The starting design was an 81-residue minibinder that sat with its second and fourth helices against a mostly helical patch of an aldolase from Alphaproteobacteria.

Target: MSFDDRKKASEKKFEMDQQSMFKIEARASKLIGAWAAEKMGLEGDAIAEYAKEVVVANLDEPGYDDVKRKLMGDFSEYEVSVSEHEIDHMIIKFVEMATEQVLQDTKG

Starting binder: MSELARRIEELIERNSDNRAFMEAAAALYRRLARRHGLPPPPPEPPEAEALAFSIAEYLASAPNPEAPIEAFEILADILNQ

Backbone model:
């Protein structure tokens, strides 16, 4: 493999990794939001609308701190009994699920 | 450059009735603008023309405009599902 071929492969991988990471974050936030909406007793279209709000909340900063803060505030308002530790656990779970879903959408 | 500006203008216009998308696009622009010292977007809820203009100006000055454009396109895909 020539030097030029390695450079091209590295640049393509970097671009795919950035796109995949953003897709994973947005997908995970949507899944987290749907779960949280069900915990708050939302039904039908309200679940999807709340999930979109969580996606938007994730965009201000990288990572999931903004999502976590939004969930803690909304759970308090709706009197949902879910601890910060449980939210952390569910974030990890949905990130894993989102990763698998994004990989299934990306065909090599 | 004008091709990239056209892509973003069309994307924003096409999704201007989607409030979640418009809020998300404004938030993503704010994140990018913070990292690059650019002015903040117009007040919320953003007007489509003003938001598209702000993003297009960012893209004209960005060293790697392809990645930001793809990020806005991914937002539209996710928020229209």

All structures and binding outcomes here were computed, and none was measured.

On helix 4, the binder's Ala71, Ile74 and Leu75 gathered around the target's Phe22, while Ile78, Leu79 and Gln81 reached toward its Lys30 and Lys52. On helix 2, Ala20, Ala27 and Arg31 rested on the target's Lys52, Leu59 and Pro62, respectively. Each variant was built on and compared with the reference, meaning the best design so far, initially this one.

R34E+Q81Y replaced an arginine that grazed the target's Asp60 and a glutamine hydrogen-bonded to its Lys30. The predicted verdict was detrimental. No reliable binding pose emerged. An acid near Asp60 may have been repelled, though either mutation could have been responsible.

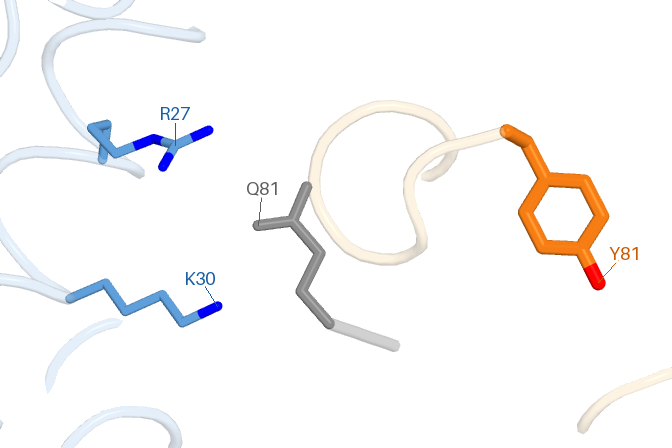
Q81Y overlaid on the reference pose near target Arg27 and Lys30, with the old side chain gray, the new one orange and target residues blue. Here and below, any dashes link polar atoms that lie close in one sampled model; the text follows the consensus of the predictions, so the two can differ.

L75R+L79Q changed two leucines, the first lying against target Phe22 and Leu59, the second against Lys52 and Val55. Interaction was predicted to be disfavoured. The complex could not be modelled with confidence, plausibly because polar groups had entered a greasy patch.

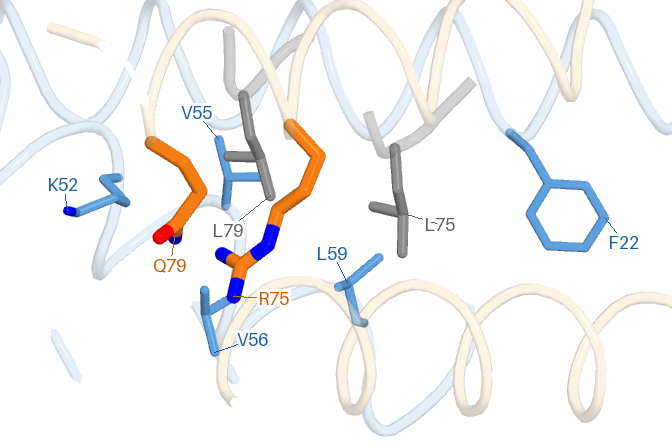
L75R+L79Q with target Phe22, Lys52, Val55, Val56 and Leu59.

R31V+L75W altered the arginine resting on target Pro62 along with the leucine against Phe22 and Leu59. Modelled binding worsened, and the placement became uncertain. Valine may have been too short, or tryptophan too bulky.

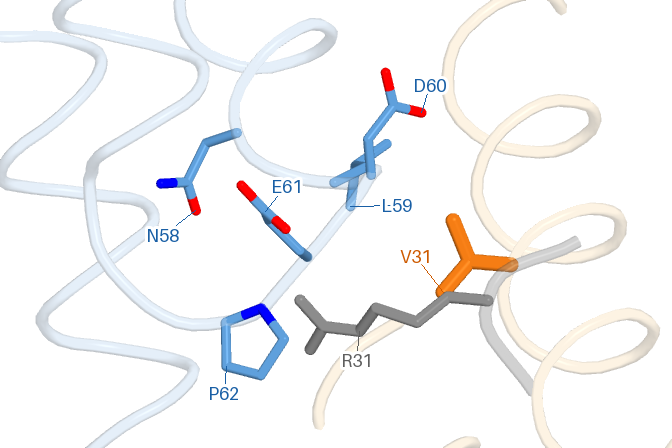
R31V beside the target stretch from Asn58 to Pro62.

A24M+R31I paired the same arginine with an alanine that only brushed target Val56 and Leu59. This was computed to be harmful. With no dependable pose, crowding by methionine could not be told apart from loss of the arginine's reach.

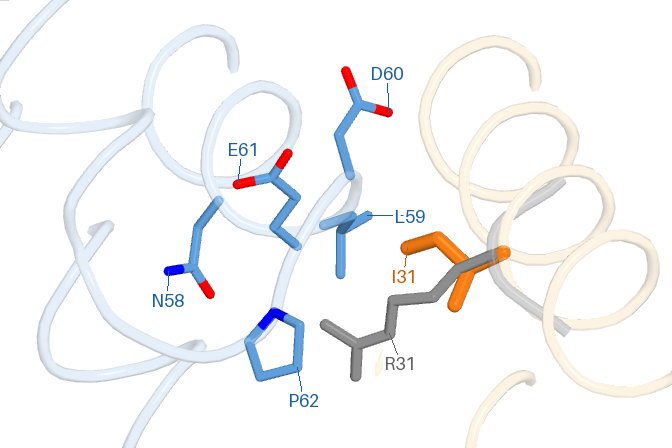
R31I overlaid on the reference pose, near target Leu59, Asp60 and Pro62.

E23Q neutralized a glutamate at the fringe of target Val56. Predicted interaction was essentially unaffected. Glutamine made the same faint contact, suggesting that the charge mattered little.

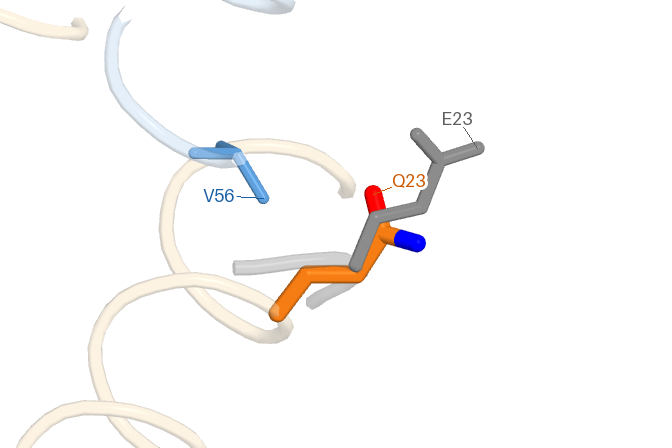
E23Q next to target Val56.

R30E+Q81P swapped a binder arginine that skimmed target Asp60 and the glutamine bonded to target Lys30. Binding was expected to weaken. No convincing pose was found. This again put an acid near Asp60, but proline also removed a hydrogen-bonding side chain.

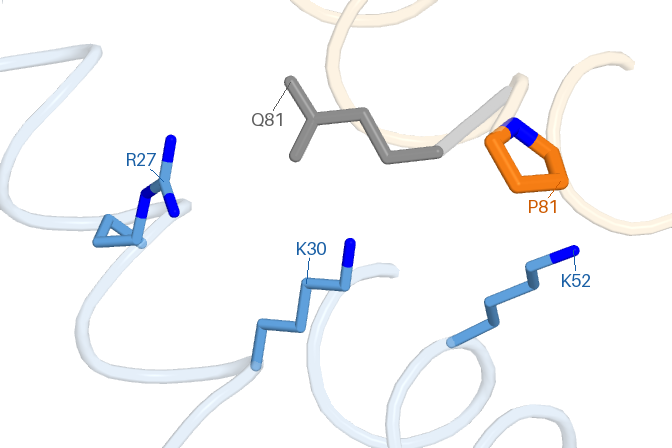
Q81P overlaid on the reference pose, with target Arg27, Lys30 and Lys52.

L75M+Q81M put methionine in place of the leucine on target Phe22 and Leu59 and the glutamine at its Lys30. The prediction was unfavourable. Even this mild leucine replacement left the docking unresolved, although the glutamine's loss could equally explain that.

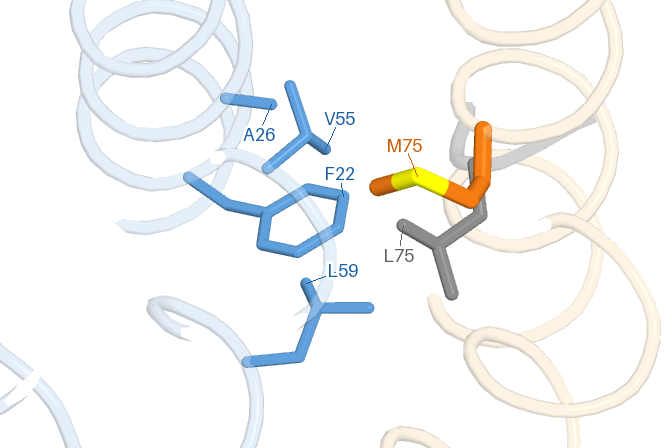
L75M among target Phe22, Ala26, Val55 and Leu59.

I78E changed an isoleucine that lay on target Ala26 and made a backbone hydrogen bond to Lys30. Interaction was predicted to be strongly favoured. Glutamate kept that bond, leaned on target Arg27 and formed salt bridges with both Arg27 and Lys30, while binder Glu23 settled onto target Val56. Pairing an acid with two neighbouring positive charges probably anchored the helix. This became the reference.

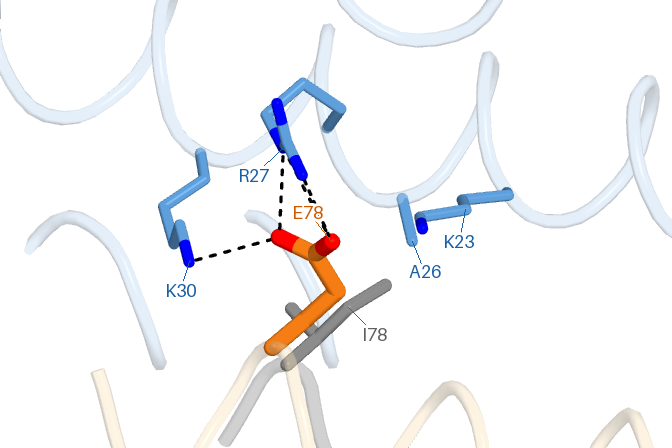
I78E with target Lys23, Ala26, Arg27 and Lys30.

E78A trimmed away the glutamate bridging target Arg27 and Lys30. Modelled binding fell sharply, with no trustworthy pose. Alanine presumably offered neither glutamate's charge nor isoleucine's packing surface.

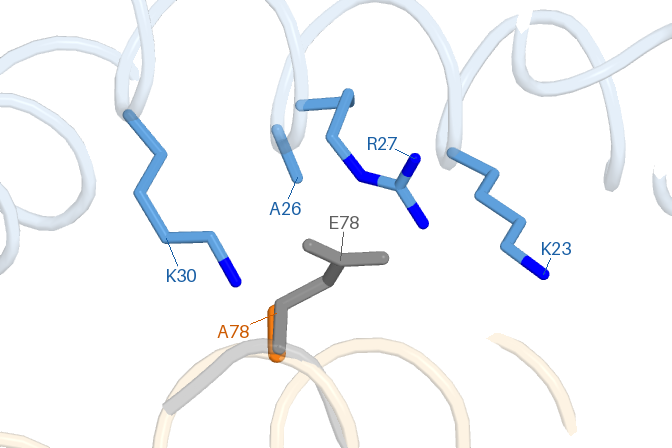
E78A overlaid on the reference pose, near target Ala26, Arg27 and Lys30.

R31I, now alone, replaced an arginine that lay on target Pro62 and hydrogen-bonded to the backbone of Leu59. The computed effect was detrimental. Isoleucine touched target Leu59 and Asp60, but binder Glu23 lost its contact with Val56, and binder Leu28 lost one with Phe22. A short side chain unable to make that hydrogen bond seemed to seat helix 2 less well.

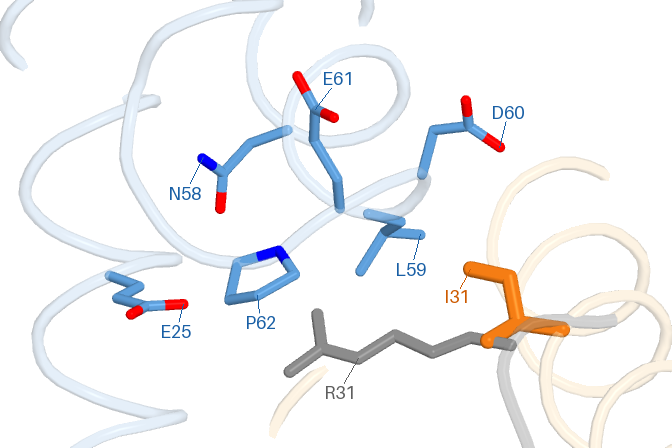
R31I with target Glu25 and the stretch from Asn58 to Pro62.

R35E+A71H changed an arginine with no lasting target contact and an alanine against target Phe22. Interaction was predicted to be favoured. Histidine stayed on Phe22, perhaps offering more surface to its ring, and Glu35 remained out of contact. Neither mutation was tested alone, and both were carried into the new reference.

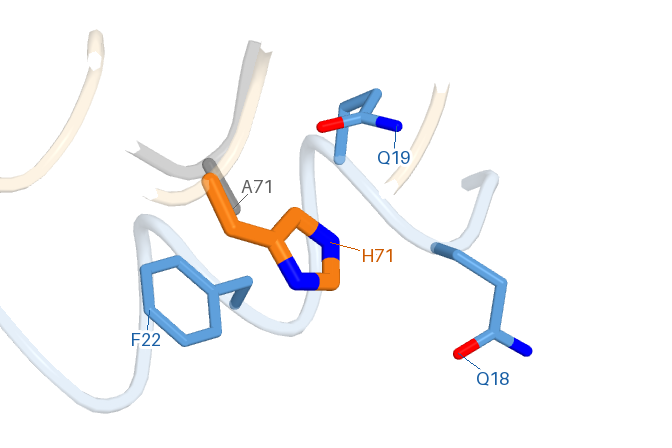
A71H beside target Gln18, Gln19 and Phe22.

E70Y+E78W replaced one glutamate that packed against and hydrogen-bonded to target Gln19, and another bridging its Arg27 and Lys30. Expected binding dropped steeply. No credible pose remained, possibly because two large aromatics fitted poorly at these polar sites.

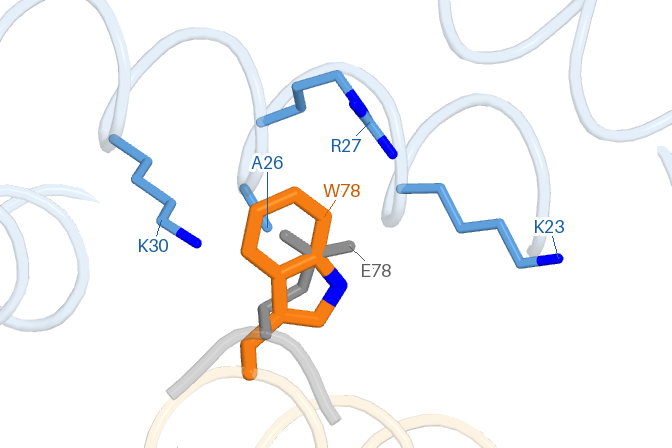
E78W with target Lys23, Ala26, Arg27 and Lys30.

H71S+L75W altered two residues on target Phe22, the leucine also touching Leu59. The predicted verdict was strongly detrimental. Serine still met Phe22, but tryptophan lay against target Ala26, Val55 and Leu59 instead. Binder Ile74 left Phe22, binder Arg31 and Leu32 moved onto it, and Arg31 paired with target Glu25. The bulky ring probably forced this rearrangement, though serine may have contributed.

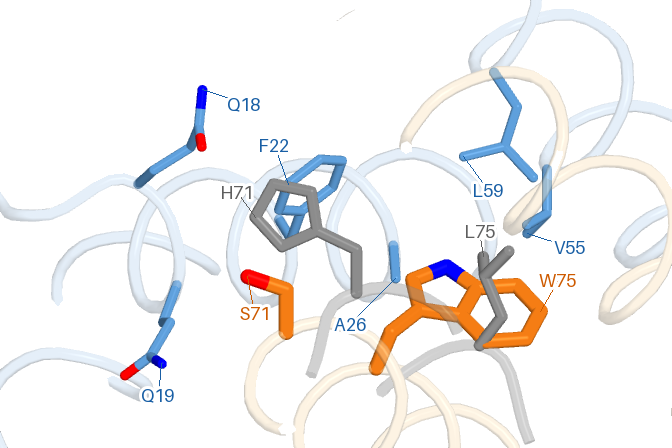
H71S+L75W with target Gln18, Gln19, Phe22, Ala26, Val55 and Leu59.

E70R+E78I again removed the glutamates at target Gln19 and at Arg27 and Lys30. Modelled interaction was about unchanged, and the reference stayed. Arginine only brushed Gln19, while isoleucine returned to target Ala26 and kept the backbone bond to Lys30. The contacts did not explain why losing the salt bridges cost so little, but in this combination they appeared dispensable.

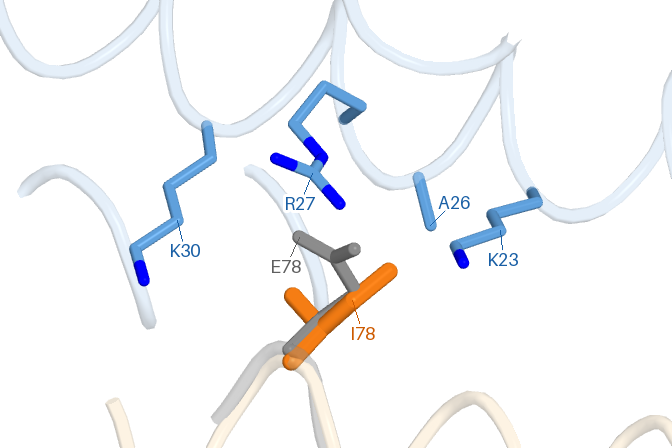
E78I near target Lys23, Ala26, Arg27 and Lys30.

S61R+Q81N changed a helix 3 serine with no stable target contact and the terminal glutamine, by now only grazing target Lys30 and Lys52. Predicted binding held, so neither was adopted. Arginine found no steady partner and asparagine just reached Lys30, consistent with both positions being peripheral.

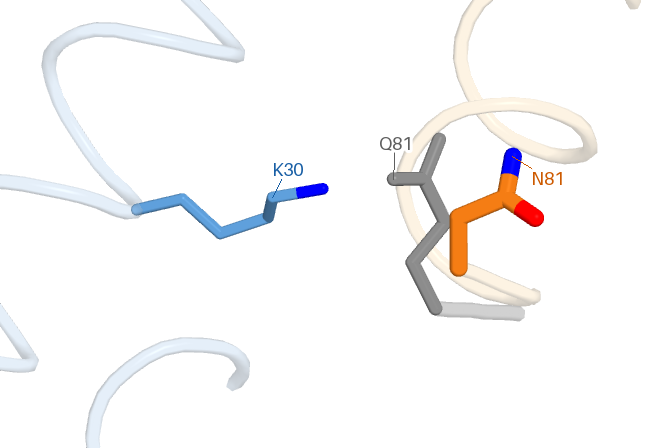
Q81N beside target Lys30.

I74V+L75F changed the isoleucine against target Gln19, Phe22 and Lys23 and the leucine against Phe22 and Leu59. The computed penalty was large, and the binder had no well-defined pose. Shrinking one side chain while enlarging its neighbour likely spoiled the fit around Phe22.

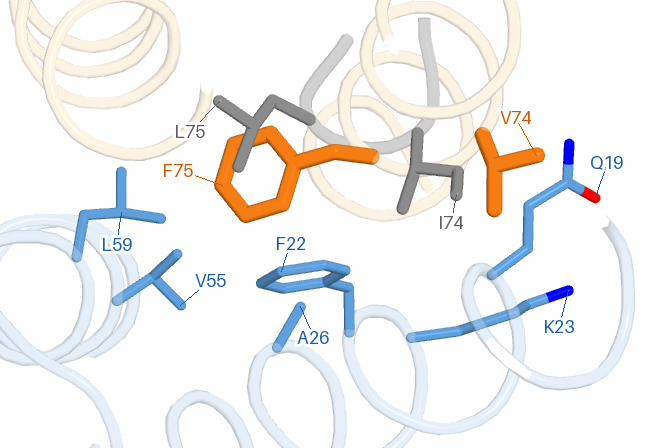
I74V+L75F with target Gln19, Phe22, Lys23, Ala26, Val55 and Leu59.

R34N+I74N replaced that same isoleucine and an arginine that now held target Asp60 by a salt bridge and a hydrogen bond to its backbone. Interaction was predicted to be heavily disfavoured. Asn34 made no lasting contact, and Asn74 retained only target Lys23. Binder Glu70 lost its hydrogen bond to Gln19, while binder Arg31 paired with target Glu25. Giving up both a charge pair and nonpolar cover on Phe22 probably accounted for the drop.

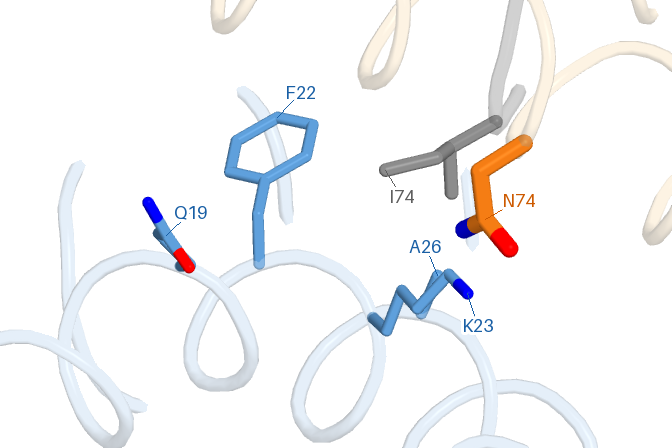
I74N with target Gln19, Phe22, Lys23 and Ala26.

A27R+I69A changed an alanine resting on target Leu59 and an isoleucine with no persistent target contact. Modelled binding improved. The binder's new Arg27 lay along target Val56 and formed a salt bridge with Asp60, and binder Arg34 gained one with Glu61. Ala69 stayed out of contact. Better charge matching with the acidic loop was the likely reason, although the mutations were not separated. Both were kept.

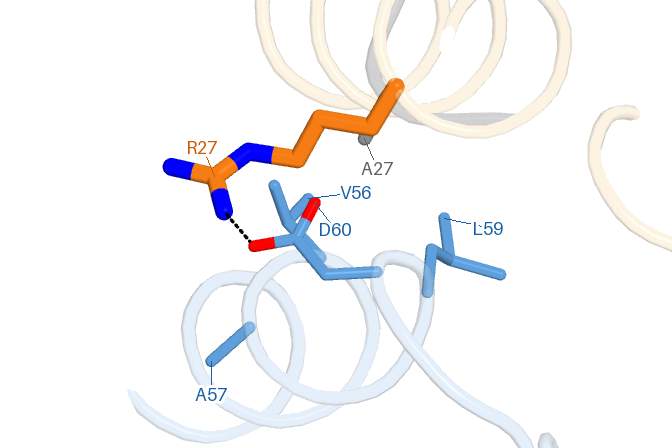
A27R with target Val56, Ala57, Leu59 and Asp60.

That variant was the best overall. It carried A27R+R35E+I69A+A71H+I78E and was predicted to bind far better than the start, through a confidently modelled interface.

Final binder: MSELARRIEELIERNSDNRAFMEAAARLYRRLAREHGLPPPPPEPPEAEALAFSIAEYLASAPNPEAPAEHFEILADELNQ

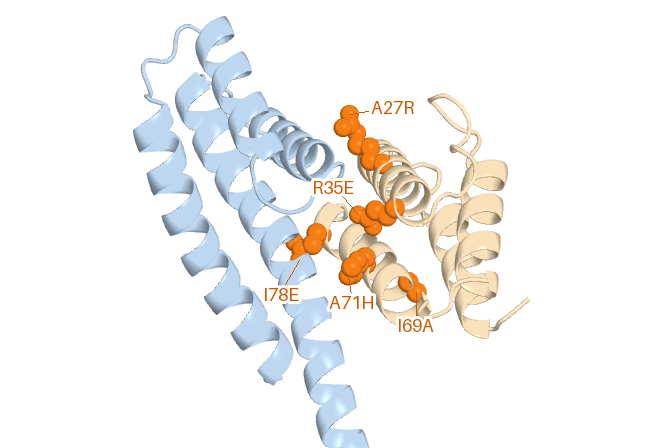
The final complex, with the target pale blue, the binder pale orange and side chains that differ from the start as orange spheres.

For this target, the predictions favoured a snug nonpolar centre flanked by complementary charges. Binder Leu28, His71, Ile74 and Leu75 surrounded target Phe22, with Leu75 also covering Leu59 and Leu79 resting on Lys52 and Val55. Medium-sized aliphatic side chains looked safest at 74, 75 and 79. Every variant altering them fared worse in the models, though each carried two mutations.

On one flank, glutamate at binder position 78 suited the target's Arg27 and Lys30 and gave the clearest single predicted gain, although isoleucine was tolerated alongside E70R. On the other, the models favoured arginines at binder positions 27, 31 and 34, facing the target's Asp60, Glu61 and Pro62. They argued against shortening Arg31 or putting alanine at 78 and, less directly, against aromatics at 75 or 78, polar residues in the centre, and acids facing the target's acidic loop.